Biochemist: The target is Tetratricopeptide TPR_4 from Micrococcales, and the binder is a nanobody, with both chains numbered sequentially.

Target: MPTRLHKQVGKTKVAAMSQSDVSPENPAQLAEASVRRAVDALQQGAGQYDGSAVEAMKQARAFFNSQNLYAQAATCAMNLGDHFWKKEDITRANDYYEAARNEFALADLDRQTADATMNLAMVLWKEGDLGRARTLYLEALNFFTSQSLDHDMASVKVSLGGVHESAGEHDLALAAYRDALAYYEKHDNAKRVDQCRAGIGRVLLYDDKFDDAEPYFTAASTGFKDREETKQYGDCLVALADIYHAQGRNDDARRTFEEARRVFAIK

Starting nanobody: EVQLVESGGGLVQAGGSLGLSCSASGLEFYRYARGWYRQAPGKQREFVARIYRSGLTEYADTVKGRFTISRDNAKNTVYLQMNSLKPEDTAVYYCSSDRYFEPWYWGQGTLVTVSS

A model of the two together, with the target as the first chain:
């Protein structure tokens, strides 16, 4: 699975406006209240969400832009992008993430511009525009490198690994995943360690390096199982079954595939 | 640019057969799992069949024994042969290219209608 390296979807940026300097009837305060209402509604779920909350956020964004409050406008755009991404409306997610990137840049908020750039890259990757996705992830990586933000560099390298893997650039994918793995091992981030292991395993599997791939999937599957990350655990089991099959270990392959089937059987 | 294009949909009588195909560009698809999913009117999209890189196959219980997934790596094409069709098989059929063993790229869909 492509790893989401960006900030979690949500309302984290809505409260950026100072409360002490704004009267209840100030247009910026009214727009912020509208945005807060819209973000709360959006987080309850896409299938039960009405269009008034989306419209409130669009209206808040238009107001913020008219007042040259580009940071607040960009936050609205980012949340709209997240909403449409969750609903699998990739075209609108693309449009809003690009708007967020542009509006954060107008606000001279370089970190937030990089975050929006990563979200846009993820959408482009999903659309199959691998060239633009790679370019935008490299732009974000260059920014994080210039700021010596090692955690963020590792996060981008996981995404770059995924894009390189999709493009069939397996040496580059392995290099990116291995760099990220080393960072996450050093910082005891077990979830990210296992994501990197699964990535390395996949690239090795696709290159027919079955013996080299097997220990990566074995280790990752143990971690995913222990954390009850059922989807990722099942994916690792299918990879192991493929490896066992390729090695001529047909009984192991069959048993492992049947375990994967049980893991996915809640349908 | 990664693109998946389904073809072969149409109208068929119950008990009949229909073959779907899905051509792909922009990836070396022999290295990835390929899948078929379907969505009937008013229902959620559901899994139909998958073929893994190794050639292992997986089927939904509702189609097991009637449907066969296969692929031609040289043509970057995956196939779904559907036999003994039932009205409940009526749906839009989507092909997928699976990364990390989950659907990542989707085709536009092709409609299959099975009449009584």

Every structure and every ranking here is computed, and no experiment stands behind any of it. The first mutant carries Phe101→Leu, in CDR3. How does it fare?

Structural biologist: It is predicted to bind about as well as the starting design, which remains the template. Phe101 only grazes the target's Lys231 and Asp235. Leu101 rests against Asp235 and Phe264, and its backbone hydrogen-bonds to Asp235. Those extra contacts bring no predicted gain, and the model doesn't show why.

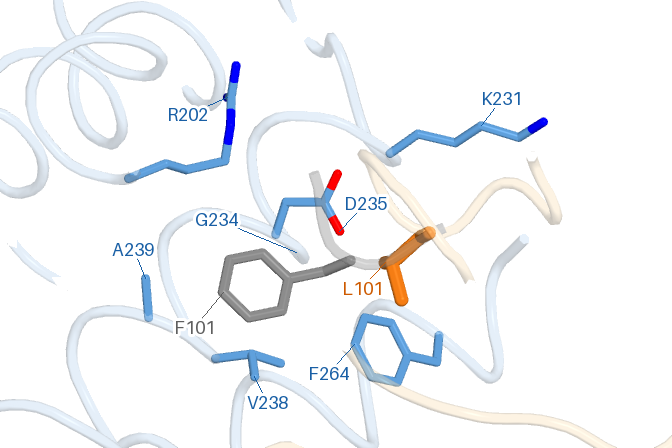
Close-up of Phe101→Leu with the target's Lys231, Asp235 and Phe264; the old side chain is gray, the new one orange and the target's residues blue. In every panel, a dashed line is a polar contact in that particular model; the text counts only contacts that most of the models share.

Biochemist: Next, Arg31→Leu/Tyr105→Gly, one replacement in CDR1 and one in CDR3. What happens to the template?

Structural biologist: This mutant comes out behind in the prediction, so neither replacement is kept. In the template, Arg31 lies against the target's Tyr206, while Tyr105 covers Lys126 and Gly128 and its side chain hydrogen-bonds to the backbone of Trp125. The model can't place either new residue reliably. Leucine lacks arginine's charge and glycine has no side chain, so both probably give something up, but the pair can't be separated.

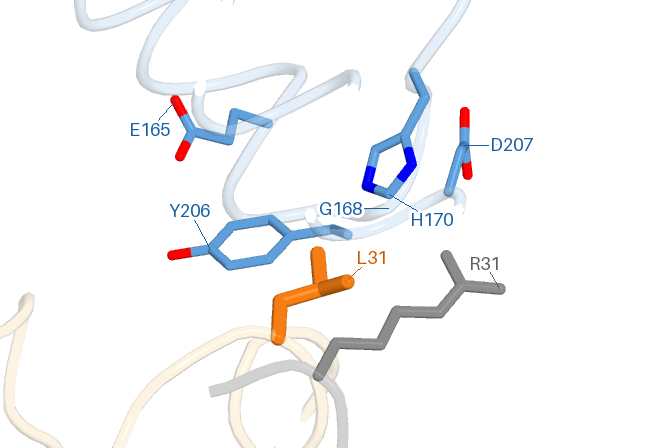
Close-up of Arg31→Leu, the variant laid onto the earlier design's pose, with the target's Tyr206, Asp207 and Glu165.

Biochemist: Another pair: Arg31→Lys/Phe101→Gly, again in CDR1 and CDR3. Is it any different?

Structural biologist: It is predicted to improve binding, and both replacements enter the template. Lys31 still lies against the target's Tyr206 and now hydrogen-bonds to its backbone. Gly101 only brushes Lys231 and Asp235, as Phe101 did. The pose shifts: Tyr100 gains a hydrogen bond to Asp242 and contact with Leu205, while Val2 and Trp104 lose contacts. Perhaps the small glycine lets the loop settle differently, but the two effects aren't isolated.

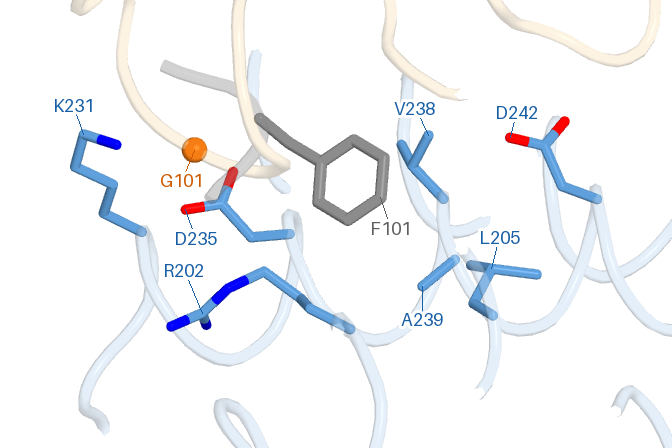
Close-up of Phe101→Gly with the target's Lys231, Asp235, Leu205 and Asp242.

Biochemist: Now Glu28→Phe in CDR1, trading an acid for a large aromatic. What is the effect?

Structural biologist: It is expected to reduce affinity, and Glu28 stays. Glu28 has no steady partner, whereas Phe28 lies against the target's Gly168 and His170. Val2 even gains a backbone hydrogen bond with Gly128. One possible cost is that Glu1 now sits near Asp129, another negative charge. Otherwise the contacts don't account for the loss.

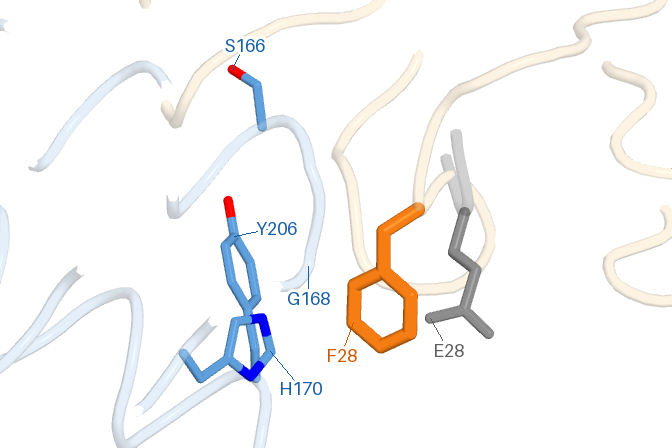
Close-up of Glu28→Phe, the old binder laid onto the new pose, with the target's Gly168, His170 and Tyr206.

Biochemist: And Tyr105→Val, in CDR3?

Structural biologist: No real change is predicted, and the template keeps its tyrosine. In the current pose, Tyr105's side chain hydrogen-bonds to the backbone of the target's Ser166. Val105 can't do that and finds no steady contact. The level ranking suggests that this bond contributes little here.

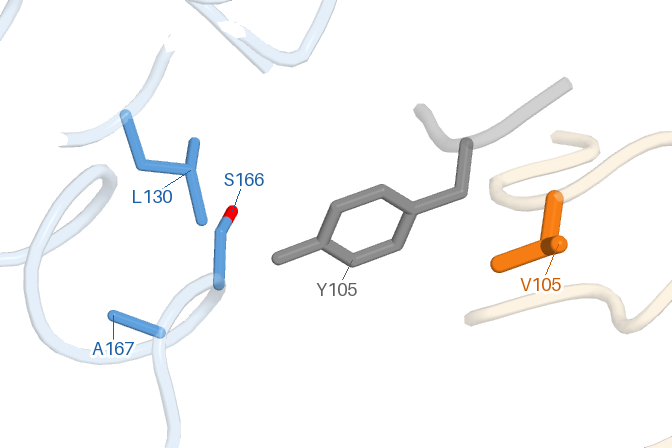
Close-up of Tyr105→Val with the target's Leu130, Ser166 and Ala167.

Biochemist: Then Tyr52→Lys, in CDR2. Does a charged chain serve there?

Structural biologist: It is predicted to impair binding severely, and the template is unchanged. Tyr52 rests against Val238 and Phe257 of the target, but Lys52 has no dependable position in the model. A likely reason is that a charged chain is a poor substitute for an aromatic ring beside two nonpolar residues.

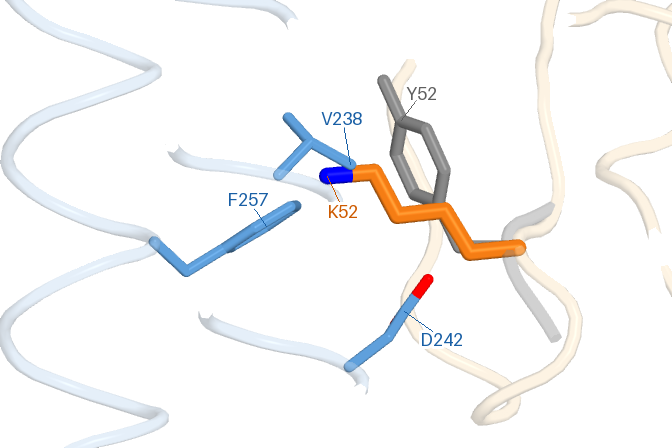
Close-up of Tyr52→Lys, the variant laid onto the earlier design's pose, with the target's Val238, Asp242 and Phe257.

Biochemist: Position 31 comes up again, alone this time: Lys31→Arg. Is one positive charge as good as the other?

Structural biologist: The two are predicted to be about equal, so the template holds on to Lys31. Arg31 keeps the contact with the target's Tyr206 and the hydrogen bond to its backbone, and adds a salt bridge with Asp208. Elsewhere, Thr57 loses a backbone hydrogen bond to Arg261, and Lys64 comes near that same positive charge. These changes may offset one another.

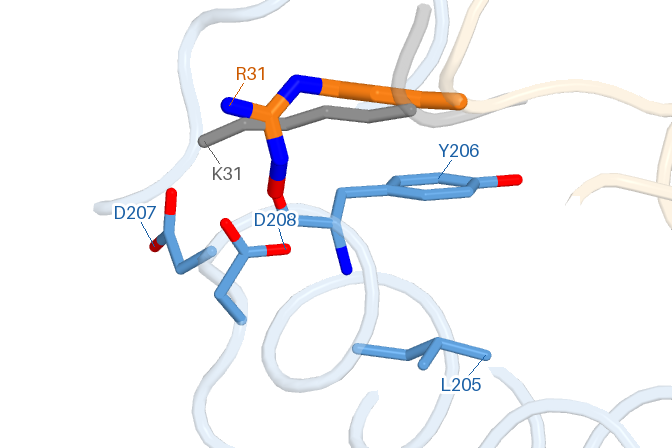
Close-up of Lys31→Arg with the target's Tyr206, Asp207 and Asp208.

Biochemist: What about Arg99→Phe, in CDR3? That removes a charge and adds a ring.

Structural biologist: The mutant comes out ahead in the prediction, and Phe99 joins the template. Arg99 makes a salt bridge with the target's Glu165. Phe99 gives that up and lies against Arg202 and Tyr206 instead. The pose shifts, with Val2 regaining Gly128 and Leu27 reaching Ser166, though Tyr32 loses Tyr206. The ring's nonpolar contact probably more than repays the lost salt bridge.

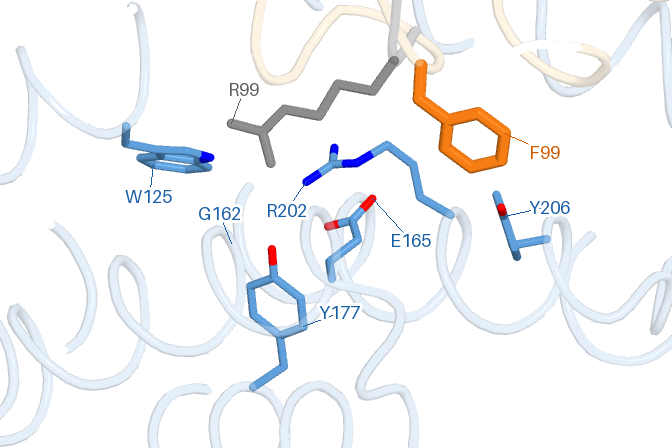
Close-up of Arg99→Phe with the target's Glu165, Arg202 and Tyr206.

Biochemist: Next is Leu27→Gly/Gly101→Ser, in CDR1 and CDR3. Where does that land?

Structural biologist: Far behind the template, which stays as it was. Leu27 rests against the target's Ser166, and Gly27 has no side chain to do so. Gly101's backbone hydrogen bond to Lys231 gives way to side-chain bonds from Ser101 to Lys231 and Asp235. Val2 also loses Gly128. Losing leucine's bulk probably hurts, but the share owed to each replacement is unknown.

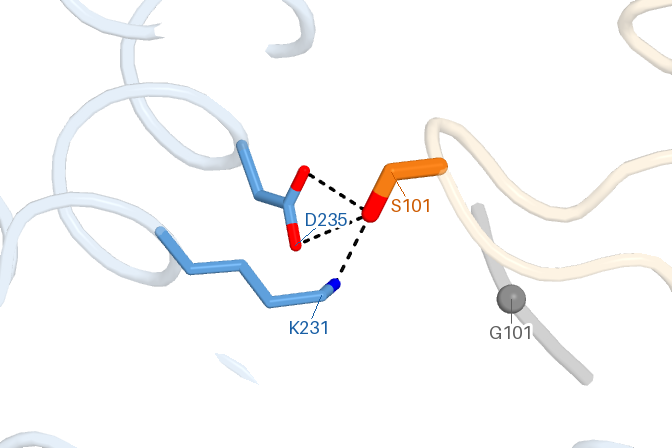
Close-up of Gly101→Ser, the old binder laid onto the new pose, with the target's Lys231 and Asp235.

Biochemist: Back to position 28 with something smaller: Glu28→Thr. Any effect?

Structural biologist: Essentially none is predicted, and Glu28 is retained. Either residue just brushes the target's Tyr206. With so little contact before or after, the negative charge appears dispensable here.

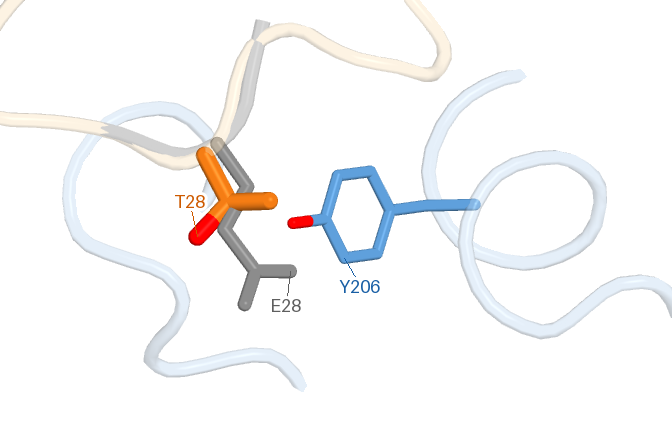
Close-up of Glu28→Thr with the target's Tyr206.

Biochemist: Then Tyr32→Asp/Gly101→Leu, in CDR1 and CDR3?

Structural biologist: This pair is expected to reduce affinity greatly, so neither goes forward. Tyr32's light contact with the target's Tyr206 disappears with Asp32. Leu101 gains Val238 and Phe264, but the backbone hydrogen bond from position 101 to Lys231 is gone. As the pose shifts, Phe99 loses Tyr206 and Tyr100 loses Leu205. Leucine's new contacts evidently don't make up for the rest, whichever replacement is to blame.

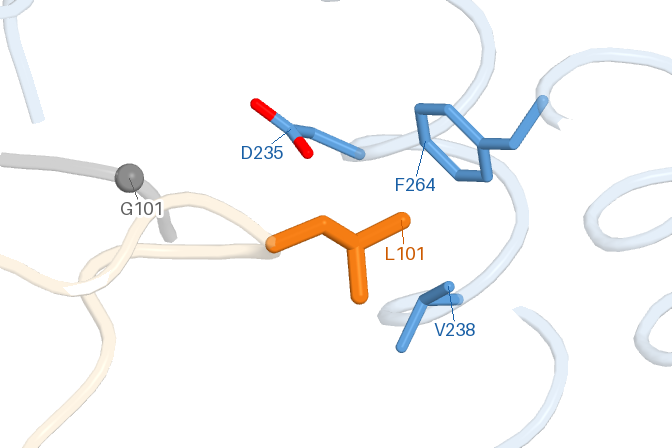
Close-up of Gly101→Leu, the old binder laid onto the new pose, with the target's Asp235, Val238 and Phe264.

Biochemist: Arg50→Ile, in CDR2: does dropping that charge matter?

Structural biologist: Yes, it is predicted to impair binding, and Arg50 stays. Yet Arg50 makes only slight contact with the target's Phe264, and Ile50 makes none that lasts. Pro103 also loses its contact with Trp125. These changes are too small to explain the result with confidence.

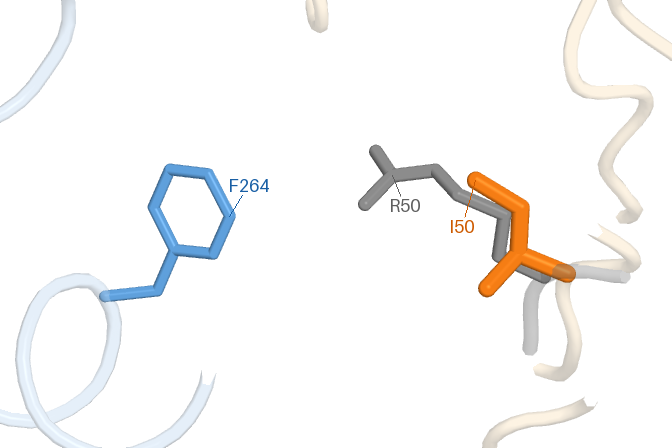
Close-up of Arg50→Ile with the target's Phe264.

Biochemist: Now Tyr52→Phe/Gly101→Gln, in CDR2 and CDR3. The ring at 52 survives; does the mutant?

Structural biologist: It falls far behind in the prediction, and the template is unaltered. Phe52 keeps the contacts with Val238 and Phe257 of the target. Gln101 lies against Phe264 and loses the backbone hydrogen bond to Lys231, while Tyr100 loses its hydrogen bond to Asp242. Suspicion therefore leans towards Gln101, though losing tyrosine's hydroxyl can't be excluded.

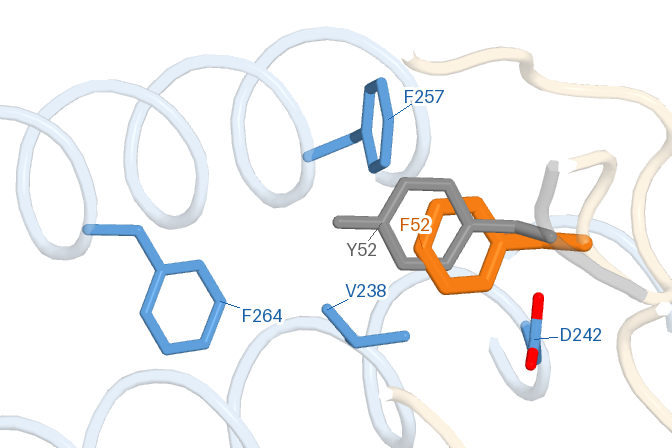
Close-up of Tyr52→Phe with the target's Val238, Phe257 and Phe264.

Biochemist: And Arg50→Phe/Gly101→Arg, which moves a positive charge from CDR2 to CDR3?

Structural biologist: Binding is predicted to suffer badly, and both replacements are dropped. The model settles on no reliable placement for Phe50 or Arg101. Arginine at 101 would bring positive charge towards the target's Lys231, a plausible source of repulsion, but the pair leaves the cause open.

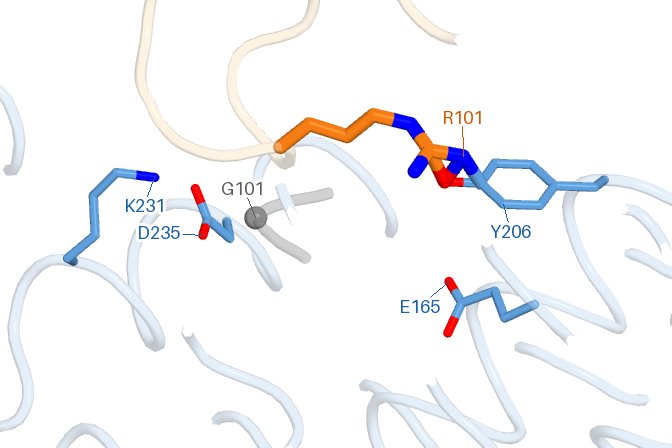
Close-up of Gly101→Arg with the target's Lys231, Asp235 and Glu165.

Biochemist: Leu56→Phe, in CDR2: what does a larger, aromatic side chain do?

Structural biologist: It is predicted to enhance affinity, and Phe56 becomes part of the template. Leu56 touches only the target's Phe257, while Phe56 also covers Ala253 and Arg254. In the shifted pose, Leu27 and Tyr32 reach Tyr206, although Phe99 loses Arg202. The likely benefit is the ring's greater nonpolar surface.

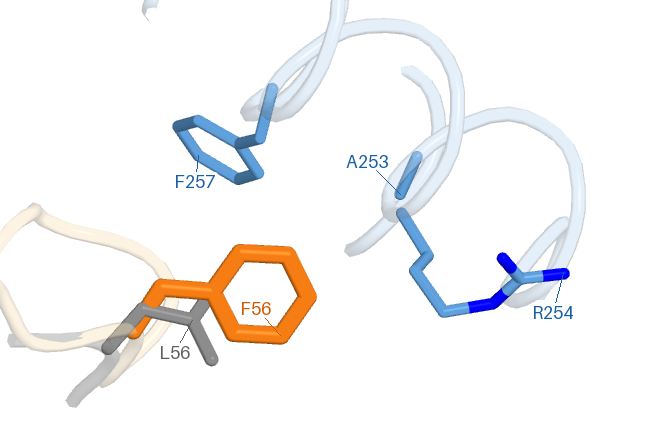
Close-up of Leu56→Phe with the target's Ala253, Arg254 and Phe257.

Biochemist: Next, Leu27→Ile/Tyr100→Phe, in CDR1 and CDR3. Both look conservative. Are they?

Structural biologist: Not in the prediction: the mutant drops far behind, and the template stands. Tyr100's side chain hydrogen-bonds to the target's Trp125 and Ser166 and to the backbone of Gly162. Phe100 has no hydroxyl to do this, and turns up against Arg202, Tyr206 and Phe217. Ile27 loses Leu27's contacts with Ser166 and Tyr206. The missing hydroxyl probably matters, but Ile27 may share the blame.

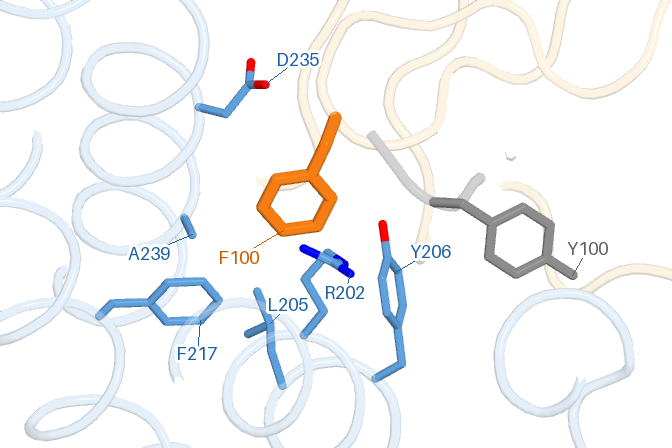
Close-up of Tyr100→Phe, the old binder laid onto the new pose, with the target's Arg202, Tyr206, Phe217 and Asp235.

Biochemist: And Glu102→Arg, a charge reversal in CDR3?

Structural biologist: It comes out behind in the prediction, so Glu102 remains. Glu102 only skims the target's Lys231. Arg102 spreads over Pro2, Trp125 and Arg202, but this puts two positive charges close together, which probably costs more than the contact earns. Val2 also loses its backbone bond with Gly128, and Leu27 loses Ser166.

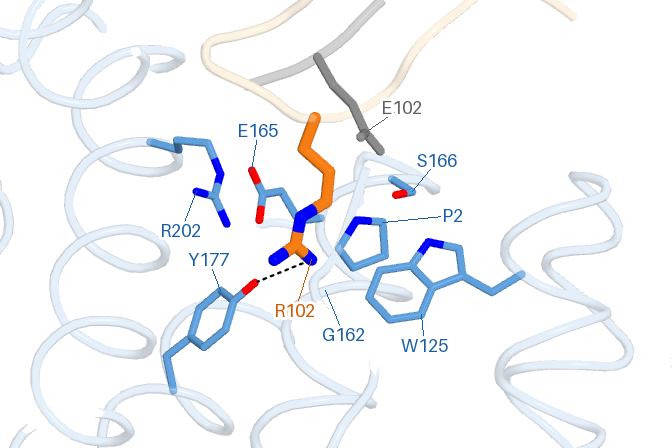
Close-up of Glu102→Arg, the old binder laid onto the new pose, with the target's Pro2, Trp125 and Arg202.

Biochemist: With no more mutants to consider, which design leads?

Structural biologist: The template carrying Arg31→Lys/Leu56→Phe/Arg99→Phe/Phe101→Gly, predicted to bind far better than the starting design.

Final nanobody: EVQLVESGGGLVQAGGSLGLSCSASGLEFYKYARGWYRQAPGKQREFVARIYRSGFTEYADTVKGRFTISRDNAKNTVYLQMNSLKPEDTAVYYCSSDFYGEPWYWGQGTLVTVSS

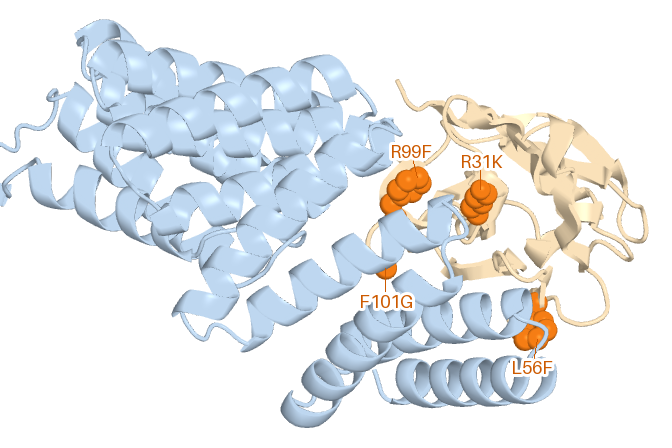
The whole final complex, target pale blue and binder pale orange, with the side chains that differ from the start as orange spheres.

Biochemist: So what does this target want from a binder?

Structural biologist: The predictions favor aromatic side chains on the binder at 52, 56 and 99. Tyr52 and Phe56 meet the target's nonpolar patch around Val238 and Phe257, where lysine at 52 fails badly. Phe99 does better than arginine.

Position 100 favors tyrosine, whose hydroxyl can hydrogen-bond around Trp125, Gly162 and Ser166. Position 31 suits a positive charge near Asp208, and lysine and arginine rank alike. Leucine at 27 looks useful beside Ser166 and Tyr206, though both of its replacements were tested in pairs.

Biochemist: And what should be avoided?

Structural biologist: Avoid filling position 101 once glycine is there: serine, leucine, glutamine and arginine all accompany large predicted losses, though always with a second replacement. Avoid arginine at 102, near the target's Arg202, and keep Arg50 over isoleucine, even though its contacts don't show why. Position 28 tolerates threonine but not phenylalanine, and 105 tolerates valine, so those two offer some freedom. More contacts alone don't guarantee a better prediction; Phe28 and Arg102 both add some and still fall behind.